Mutating a nanobody against TATA-box binding protein

The target is TATA-box binding protein from Opisthokonta, which recognizes promoter DNA in transcription; the sequence here may be just one domain. Its site consists of strands with largely hydrophobic side chains, bordered by loops that mix polar, charged and hydrophobic residues.

Target sequence: MRIREPKTTALIFVSGKMVVTGAKSEEQSKLAARKYARIIQKLGFPARFNEFKIQNIVGSCDVKFPIRLEGLACAHGHFSSYEPELFPGLIYRMVKPKIVLLIFVSGKIVLTGAKVREEIYQAFENIYPVLTDFRKT

Starting nanobody: QVQLAETGGGLVQPGGARTLSCAASESLSRFPFLGWYRQAPGKPRELVAEIANSGGARYGDSLKGRFTISRDNAANTVNLQMNNLAPEDTALYYCNALRVIRLGPFEYWGQGTQVTVSS

Modelled complex:
Amino acid sequence: MRIREPKTTALIFVSGKMVVTGAKSEEQSKLAARKYARIIQKLGFPARFNEFKIQNIVGSCDVKFPIRLEGLACAHGHFSSYEPELFPGLIYRMVKPKIVLLIFVSGKIVLTGAKVREEIYQAFENIYPVLTDFRKT
Amino acid sequence: QVQLAETGGGLVQPGGARTLSCAASESLSRFPFLGWYRQAPGKPRELVAEIANSGGARYGDSLKGRFTISRDNAANTVNLQMNNLAPEDTALYYCNALRVIRLGPFEYWGQGTQVTVSS
Repeated sequence: MRIREPKTTALIFVSGKMVVTGAKSEEQSKLAARKYARIIQKLGFPARFNEFKIQNIVGSCDVKFPIRLEGLACAHGHFSSYEPELFPGLIYRMVKPKIVLLIFVSGKIVLTGAKVREEIYQAFENIYPVLTDFRKT
Repeated sequence: QVQLAETGGGLVQPGGARTLSCAASESLSRFPFLGWYRQAPGKPRELVAEIANSGGARYGDSLKGRFTISRDNAANTVNLQMNNLAPEDTALYYCNALRVIRLGPFEYWGQGTQVTVSS
């Protein structure tokens, strides 16, 4: 399910829980969740807006250089999962902050699993030196 | 829905050893990271050990090399070997699995198995 303003996507589970993704702020996420609940009510289902929690904030950026993913995975094996047959990027599990990073050969980076925006910025600051160490020449 | 089941808990004497095992309802090879966490009464849940698909492992700061995580793909289990157990290791131990779906992390948890260290 998708709405245009704010532009978001809703994932609806058998349990009746709903996860809203794609919002740019907490207020937009809450607004979108209320719009989705109202749509479900209009379809005749007993829906209500009981609890709102930010479950996941996603950031993305492009460091503008390619990355040697096999080298990174080897050197940082404690934090890295690189199985290109299953997922084309390296999955990096950062401890502080607790963030999952998706690192691609192209230099595109997705930072996910944050509860506040500051975690995204800190995770990027922490990973940037690692990315430069494995720049593909 | 992924289901995780822990076994191997119980009473153990100080200095003793124990192996915890976690089985999953689907192939553990689908999870980039598998781990063990623990929670003592009145304390937050903390990392004990985590193992990546590559076999690389990391451990909580307080464990001092006494615990080892391993993955057994043939048995479809993730195991935690605990040695030289002490009363502070008394906790409910949880199996954890992480998967990435639509660029978001999803974590799955077992019900937990109690480990109690007492003389």

Nothing here was measured: all structures and effects are computed predictions. Residues are numbered sequentially along each chain, not by an antibody scheme. Each design is made from, and compared with, the best design so far.

The first design is F33T+A57L. The binder's F33, in CDR1, rests on target F79, S80, S81 and R93, while A57, in CDR2, only grazes target H78. The predicted effect is strongly negative, and no reliable complex emerges. Threonine probably cannot cover the surface that the ring did, though the larger leucine may share the blame.

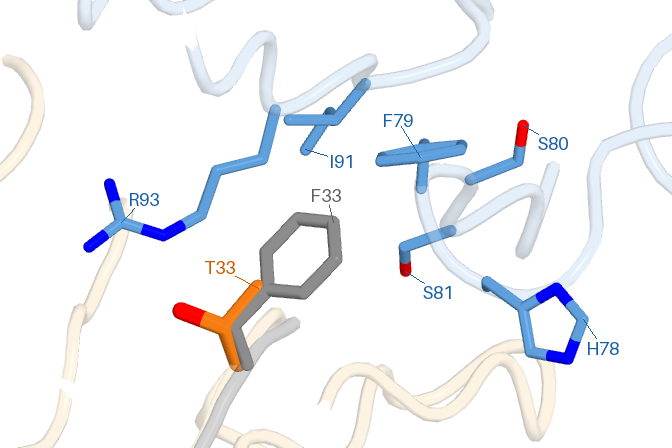
F33T laid onto the starting pose near target F79, S80, S81 and R93, with the old side chain gray, the new one orange and target residues blue. Here and below, any dashes link polar atoms that lie close in one sampled model; a bond that most other predictions lack is treated as absent in the text.

N96S changes a CDR3 residue that has no lasting contact with the target. Predicted binding stays about the same. Serine makes no steady contact either, and a salt bridge that appears between binder E107 and target R93 brings no evident gain. The starting design is kept.

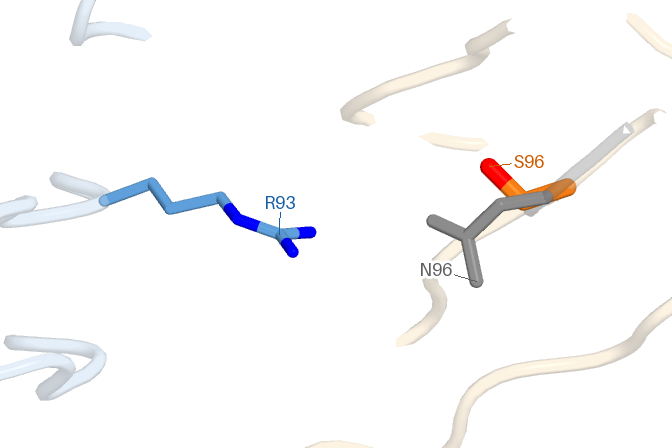
N96S with target R93.

R102H replaces a CDR3 arginine that just brushes target L11. The mutation is computed to be neutral. Histidine settles against L11, and binder F106 reaches target F13, but these contacts outside the main site seem to add little.

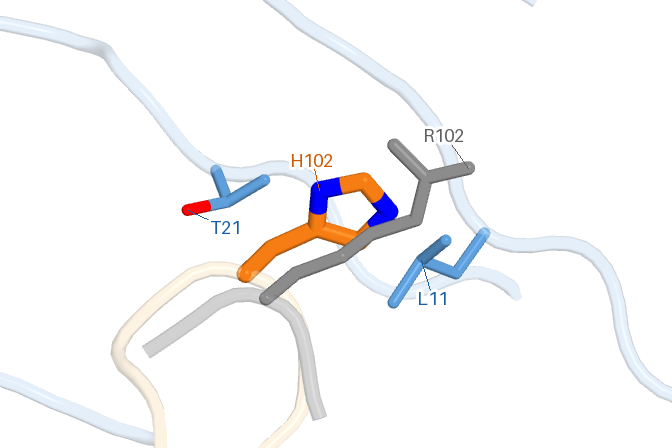
R102H with target L11 and T21.

In P32A+G104T, the CDR1 proline lies against target I91, and the CDR3 glycine is in faint contact with target N56 and T112. The predicted effect is negligible. Alanine still meets I91, and threonine stays as loosely engaged as glycine, so a small nonpolar side chain appears sufficient at position 32.

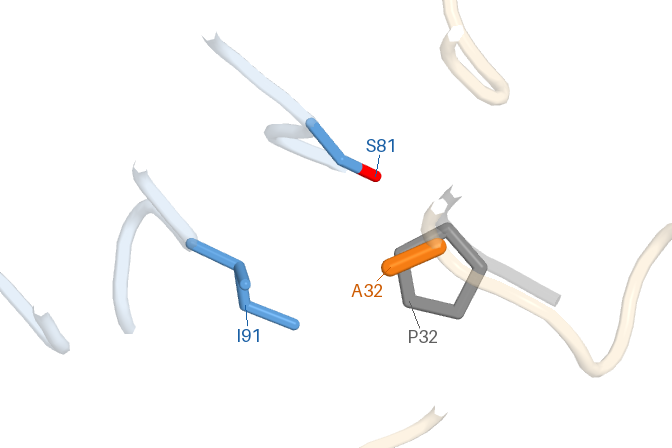
P32A with target S81 and I91.

N53S+S54N swaps neighbors in CDR2. Binder N53 leans on target E83, and S54 hydrogen bonds to the backbone of target G77. This design is predicted to bind more tightly and becomes the best design so far. S53 now hydrogen bonds to target S81, while N54 keeps the bond to G77 and also packs against it. Binder E107 pairs with target R93 as well. The swap plausibly matches each polar side chain to the room available, although neither mutation can be credited alone.

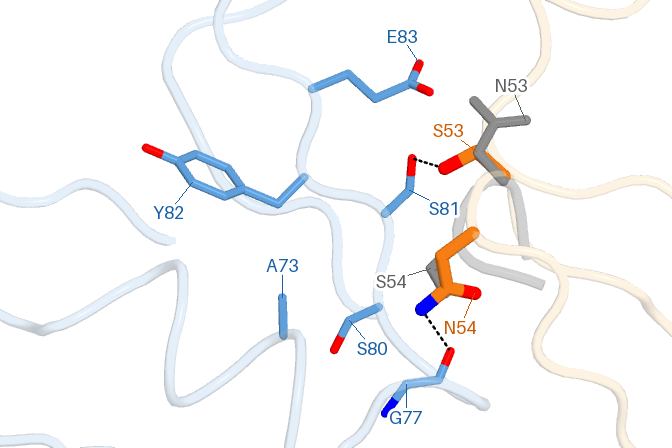
N53S+S54N with target G77, S80, S81 and E83.

F33S, on its own, removes the binder ring that sits on target F79, S80, S81 and R93. It is computed to be highly unfavorable, leaving no dependable binding pose. With nothing else changed, this points to F33 as an anchor. A flat ring can cover both a loop and the side of an arginine, which serine is too small to do.

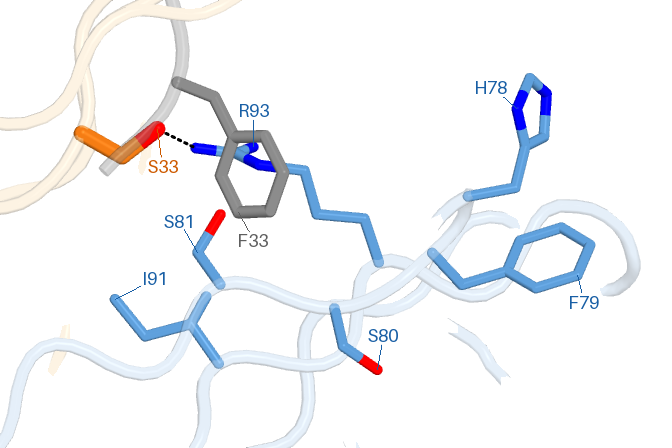
F33S with target F79, S80, S81, I91 and R93.

P32E+R58V alters the proline on target I91 and a CDR2 arginine that rests on target F79, close to the like charge of target R93. The predicted effect is severely negative, and the nanobody cannot be placed with confidence. Glutamate may be ill suited to the hydrophobic I91, valine may be too short to reach F79, or both.

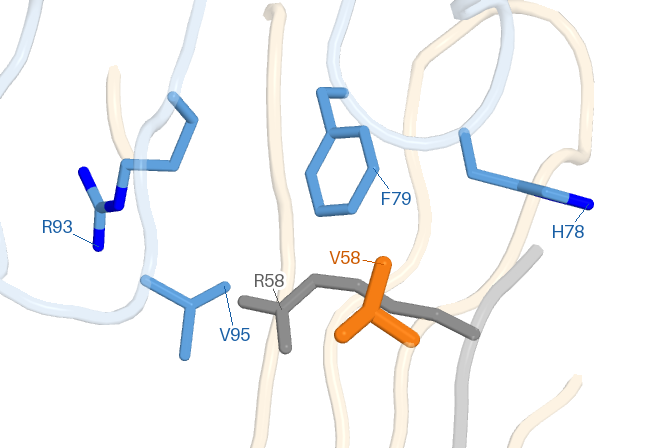
R58V with target H78, F79, R93 and V95.

P105V+E107G changes CDR3, where P105 contacts target V100, T112 and G113, and E107 forms salt bridges with target R93 and K98. The design is predicted to bind about as well as before and is not carried forward. Valine keeps contact with target V100 and T112, while glycine gives up the salt bridges. Binder V100 and L103 gain packing on target F87 and F104, respectively, and binder S53 bonds to target E83, but L103 loses its backbone bond to T112. Gains and losses may cancel.

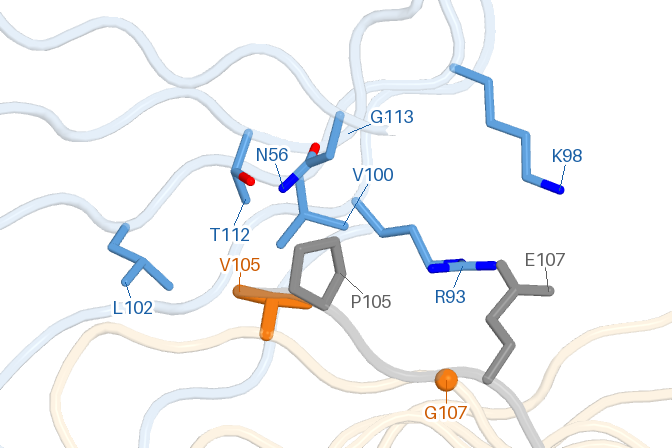
P105V+E107G with target R93, K98, V100 and T112.

F33I+A57N replaces the binder's ring over target F79, S80, S81 and R93, along with the alanine at the edge of target H78. Binding is predicted to be far weaker, with no trustworthy pose. Isoleucine is hydrophobic but branched, so shape may matter at position 33. The asparagine's part cannot be separated out.

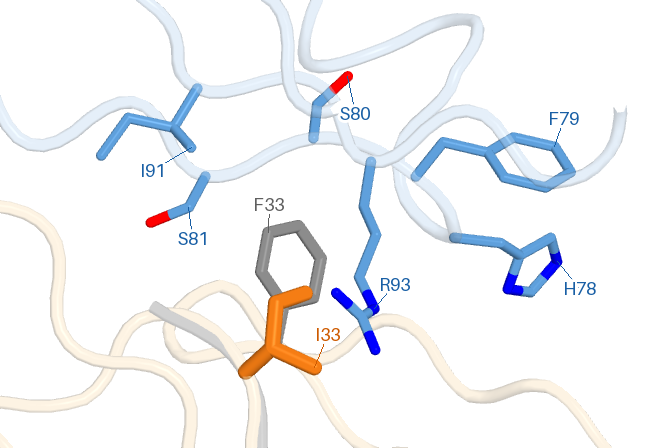
F33I laid onto the earlier pose, with target F79, S80, S81 and R93.

L98T shortens a CDR3 leucine that lies against target R93. The mutation is computed to be unfavorable. Threonine still touches R93 and adds a hydrogen bond to it, and binder S53 bonds to target E83, but the framework residue Y37 loses its own bond to R93. The new hydroxyl may merely displace an existing partner while offering less nonpolar surface.

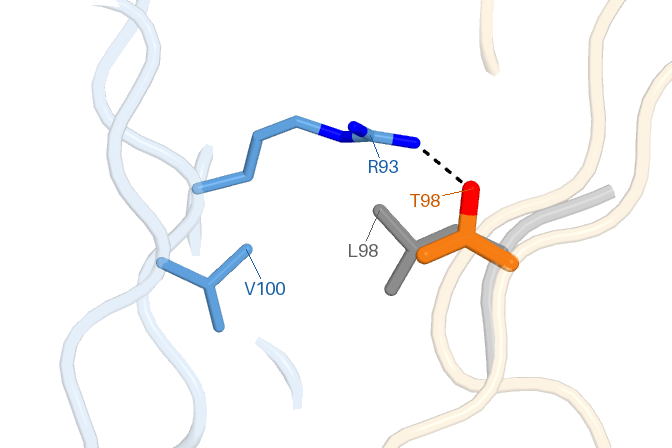
L98T with target R93 and V100.

S53K+E107D replaces the binder serine bonded to target S81 and the glutamate paired with target R93 and K98. The predicted effect is sharply negative, and no convincing complex forms. Lysine may crowd the target loop, and the shorter aspartate may fall short of its partners; this pair cannot tell those explanations apart.

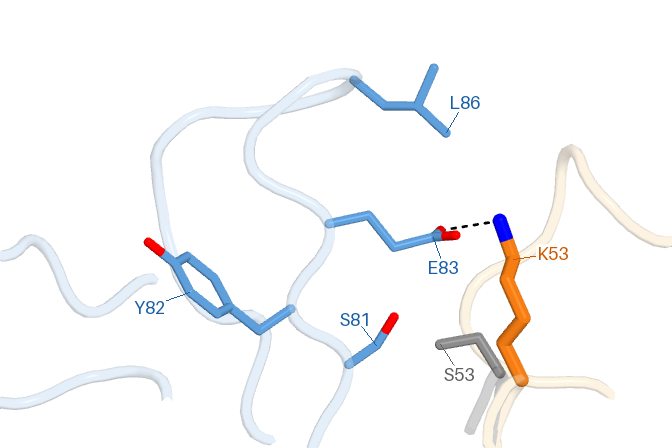
S53K with target S81, Y82, E83 and L86.

F33L+E50A changes the binder residues flanking target R93. F33 also covers target F79, S80 and S81, while E50, in CDR2, packs against the arginine and forms a salt bridge with it. The pair is computed to be very unfavorable, and the pose becomes uncertain. Losing both the ring and the countercharge probably leaves R93 poorly accommodated, though the cost of each is unknown.

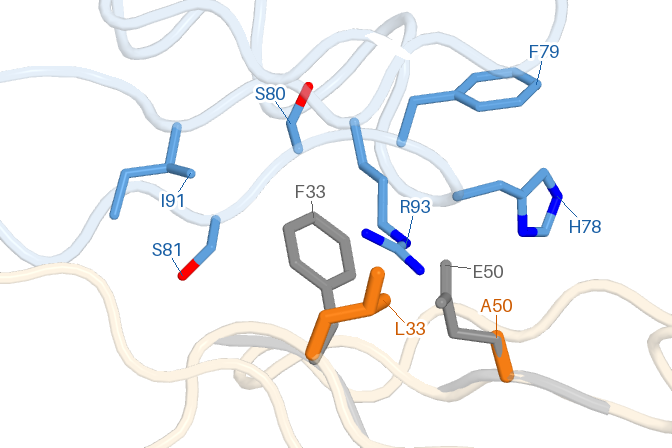
F33L+E50A laid onto the earlier pose, with target F79, S80, S81 and R93.

F106Y adds a hydroxyl to a CDR3 ring with no persistent target contact. Predicted binding is essentially unchanged. Tyrosine finds no steady partner either, which fits a position that contributes little to the interface.

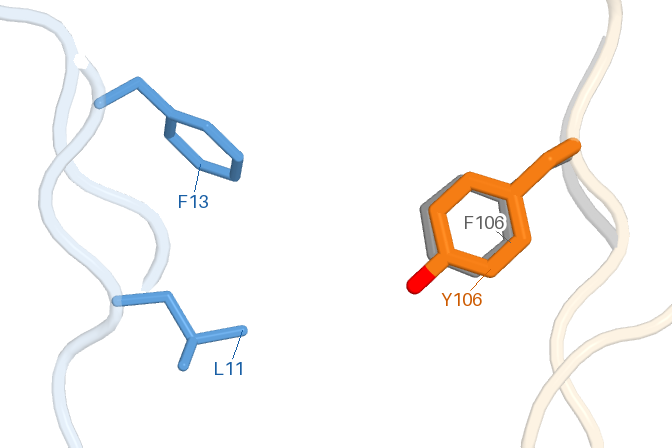
F106Y with target L11 and F13.

S53K, now alone, replaces the binder serine that hydrogen bonds to target S81. The design is predicted to bind much more weakly. Lysine packs on target E83 and even forms a salt bridge with it, but the S81 bond is gone, as is the backbone bond from binder L103 to target T112. The long side chain may shift the nanobody as a whole. This mutation could account for much of the loss in S53K+E107D, and it shows that a new salt bridge need not improve a prediction.

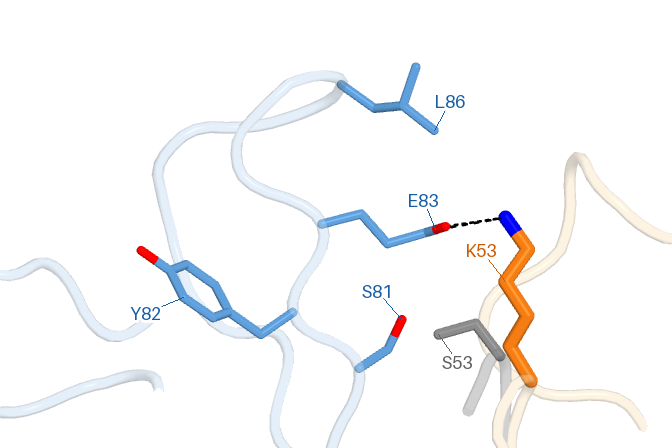
S53K with target S81, Y82, E83 and L86.

R58F replaces the CDR2 arginine that lies on target F79, near the positive charge of target R93. The predicted effect is positive, and this becomes the best design so far. Phenylalanine packs on both F79 and target V95, although binder L98 and E107 lose their contacts with R93. The ring likely helps by filling a hydrophobic patch while removing repulsion. Valine also removed the charge, but it is smaller and came with P32E.

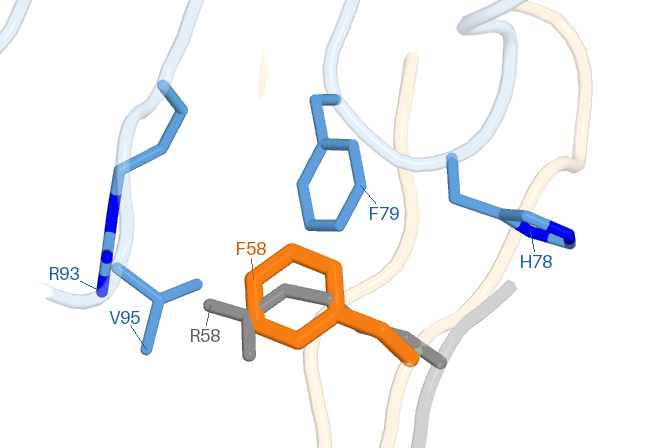
R58F with target H78, F79, R93 and V95.

G104T returns by itself, at the CDR3 glycine that skims target N56 and T112. It is computed to make no real difference. Threonine now packs on N56 and hydrogen bonds to it, but binder N54, V100 and L103 lose packing on target G77, I91 and L102, respectively. The local gain seems to be paid for elsewhere.

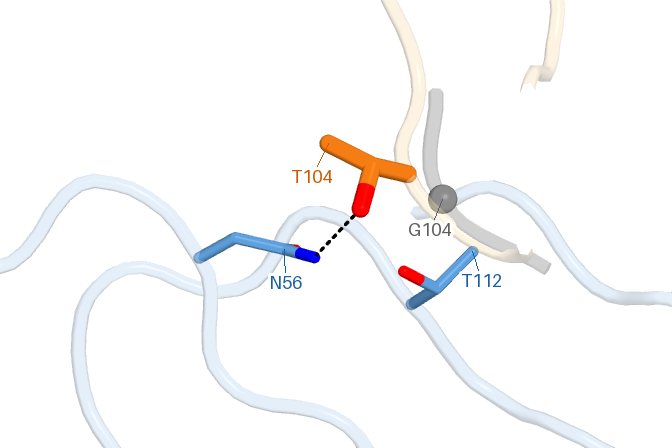
G104T with target N56 and T112.

P105V, without E107G, replaces the CDR3 proline on target V100, T112 and G113. The mutation is computed to be favorable and is kept. Valine contacts target V100, L102 and T112, while binder V100 gains target F87 and binder L103 gains target F104; binder N54 stops packing on target G77. Valine probably lets CDR3 settle better onto the hydrophobic strands. E107G may have masked this benefit earlier, although that design also lacked R58F.

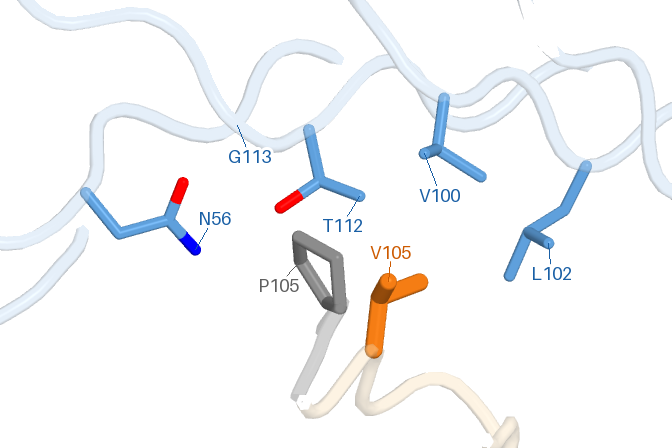
P105V with target V100, L102, T112 and G113.

The best design overall carries N53S+S54N+R58F+P105V. It is predicted to bind far more tightly than the starting nanobody, with a confidently modelled interface.

Final nanobody: QVQLAETGGGLVQPGGARTLSCAASESLSRFPFLGWYRQAPGKPRELVAEIASNGGAFYGDSLKGRFTISRDNAANTVNLQMNNLAPEDTALYYCNALRVIRLGVFEYWGQGTQVTVSS

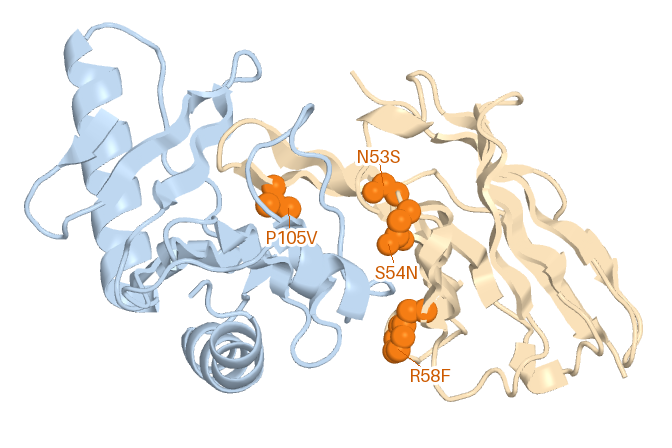
The final complex, with the target pale blue, the binder pale orange and the mutated side chains as orange spheres.

Against this target, the predictions favor phenylalanine at binder position 33, covering target F79, S80, S81, I91 and R93, and another at 58, against target F79 and V95. Along the target loop they favor compact polar residues, with binder S53 bonded to S81 and N54 to the backbone of G77. In CDR3, they favor nonpolar side chains at 100, 103 and 105, spread across target F87, I91, V100, L102 and F104. The final model also surrounds the target's positive charges with partners: binder E50 and Y37 at R93, E107 and Y37 at K98, and D61 at K96. The individual value of these is not established.

The predictions argue against giving up the ring at binder position 33, placing lysine at 53 or putting threonine at 98. Glutamate at 32 and the loss of E50 are suspect, though each was tried only in a pair. The substitutions tried at 96, 102, 104 and 106 change little. An added hydrogen bond or salt bridge is best judged together with the contacts it displaces.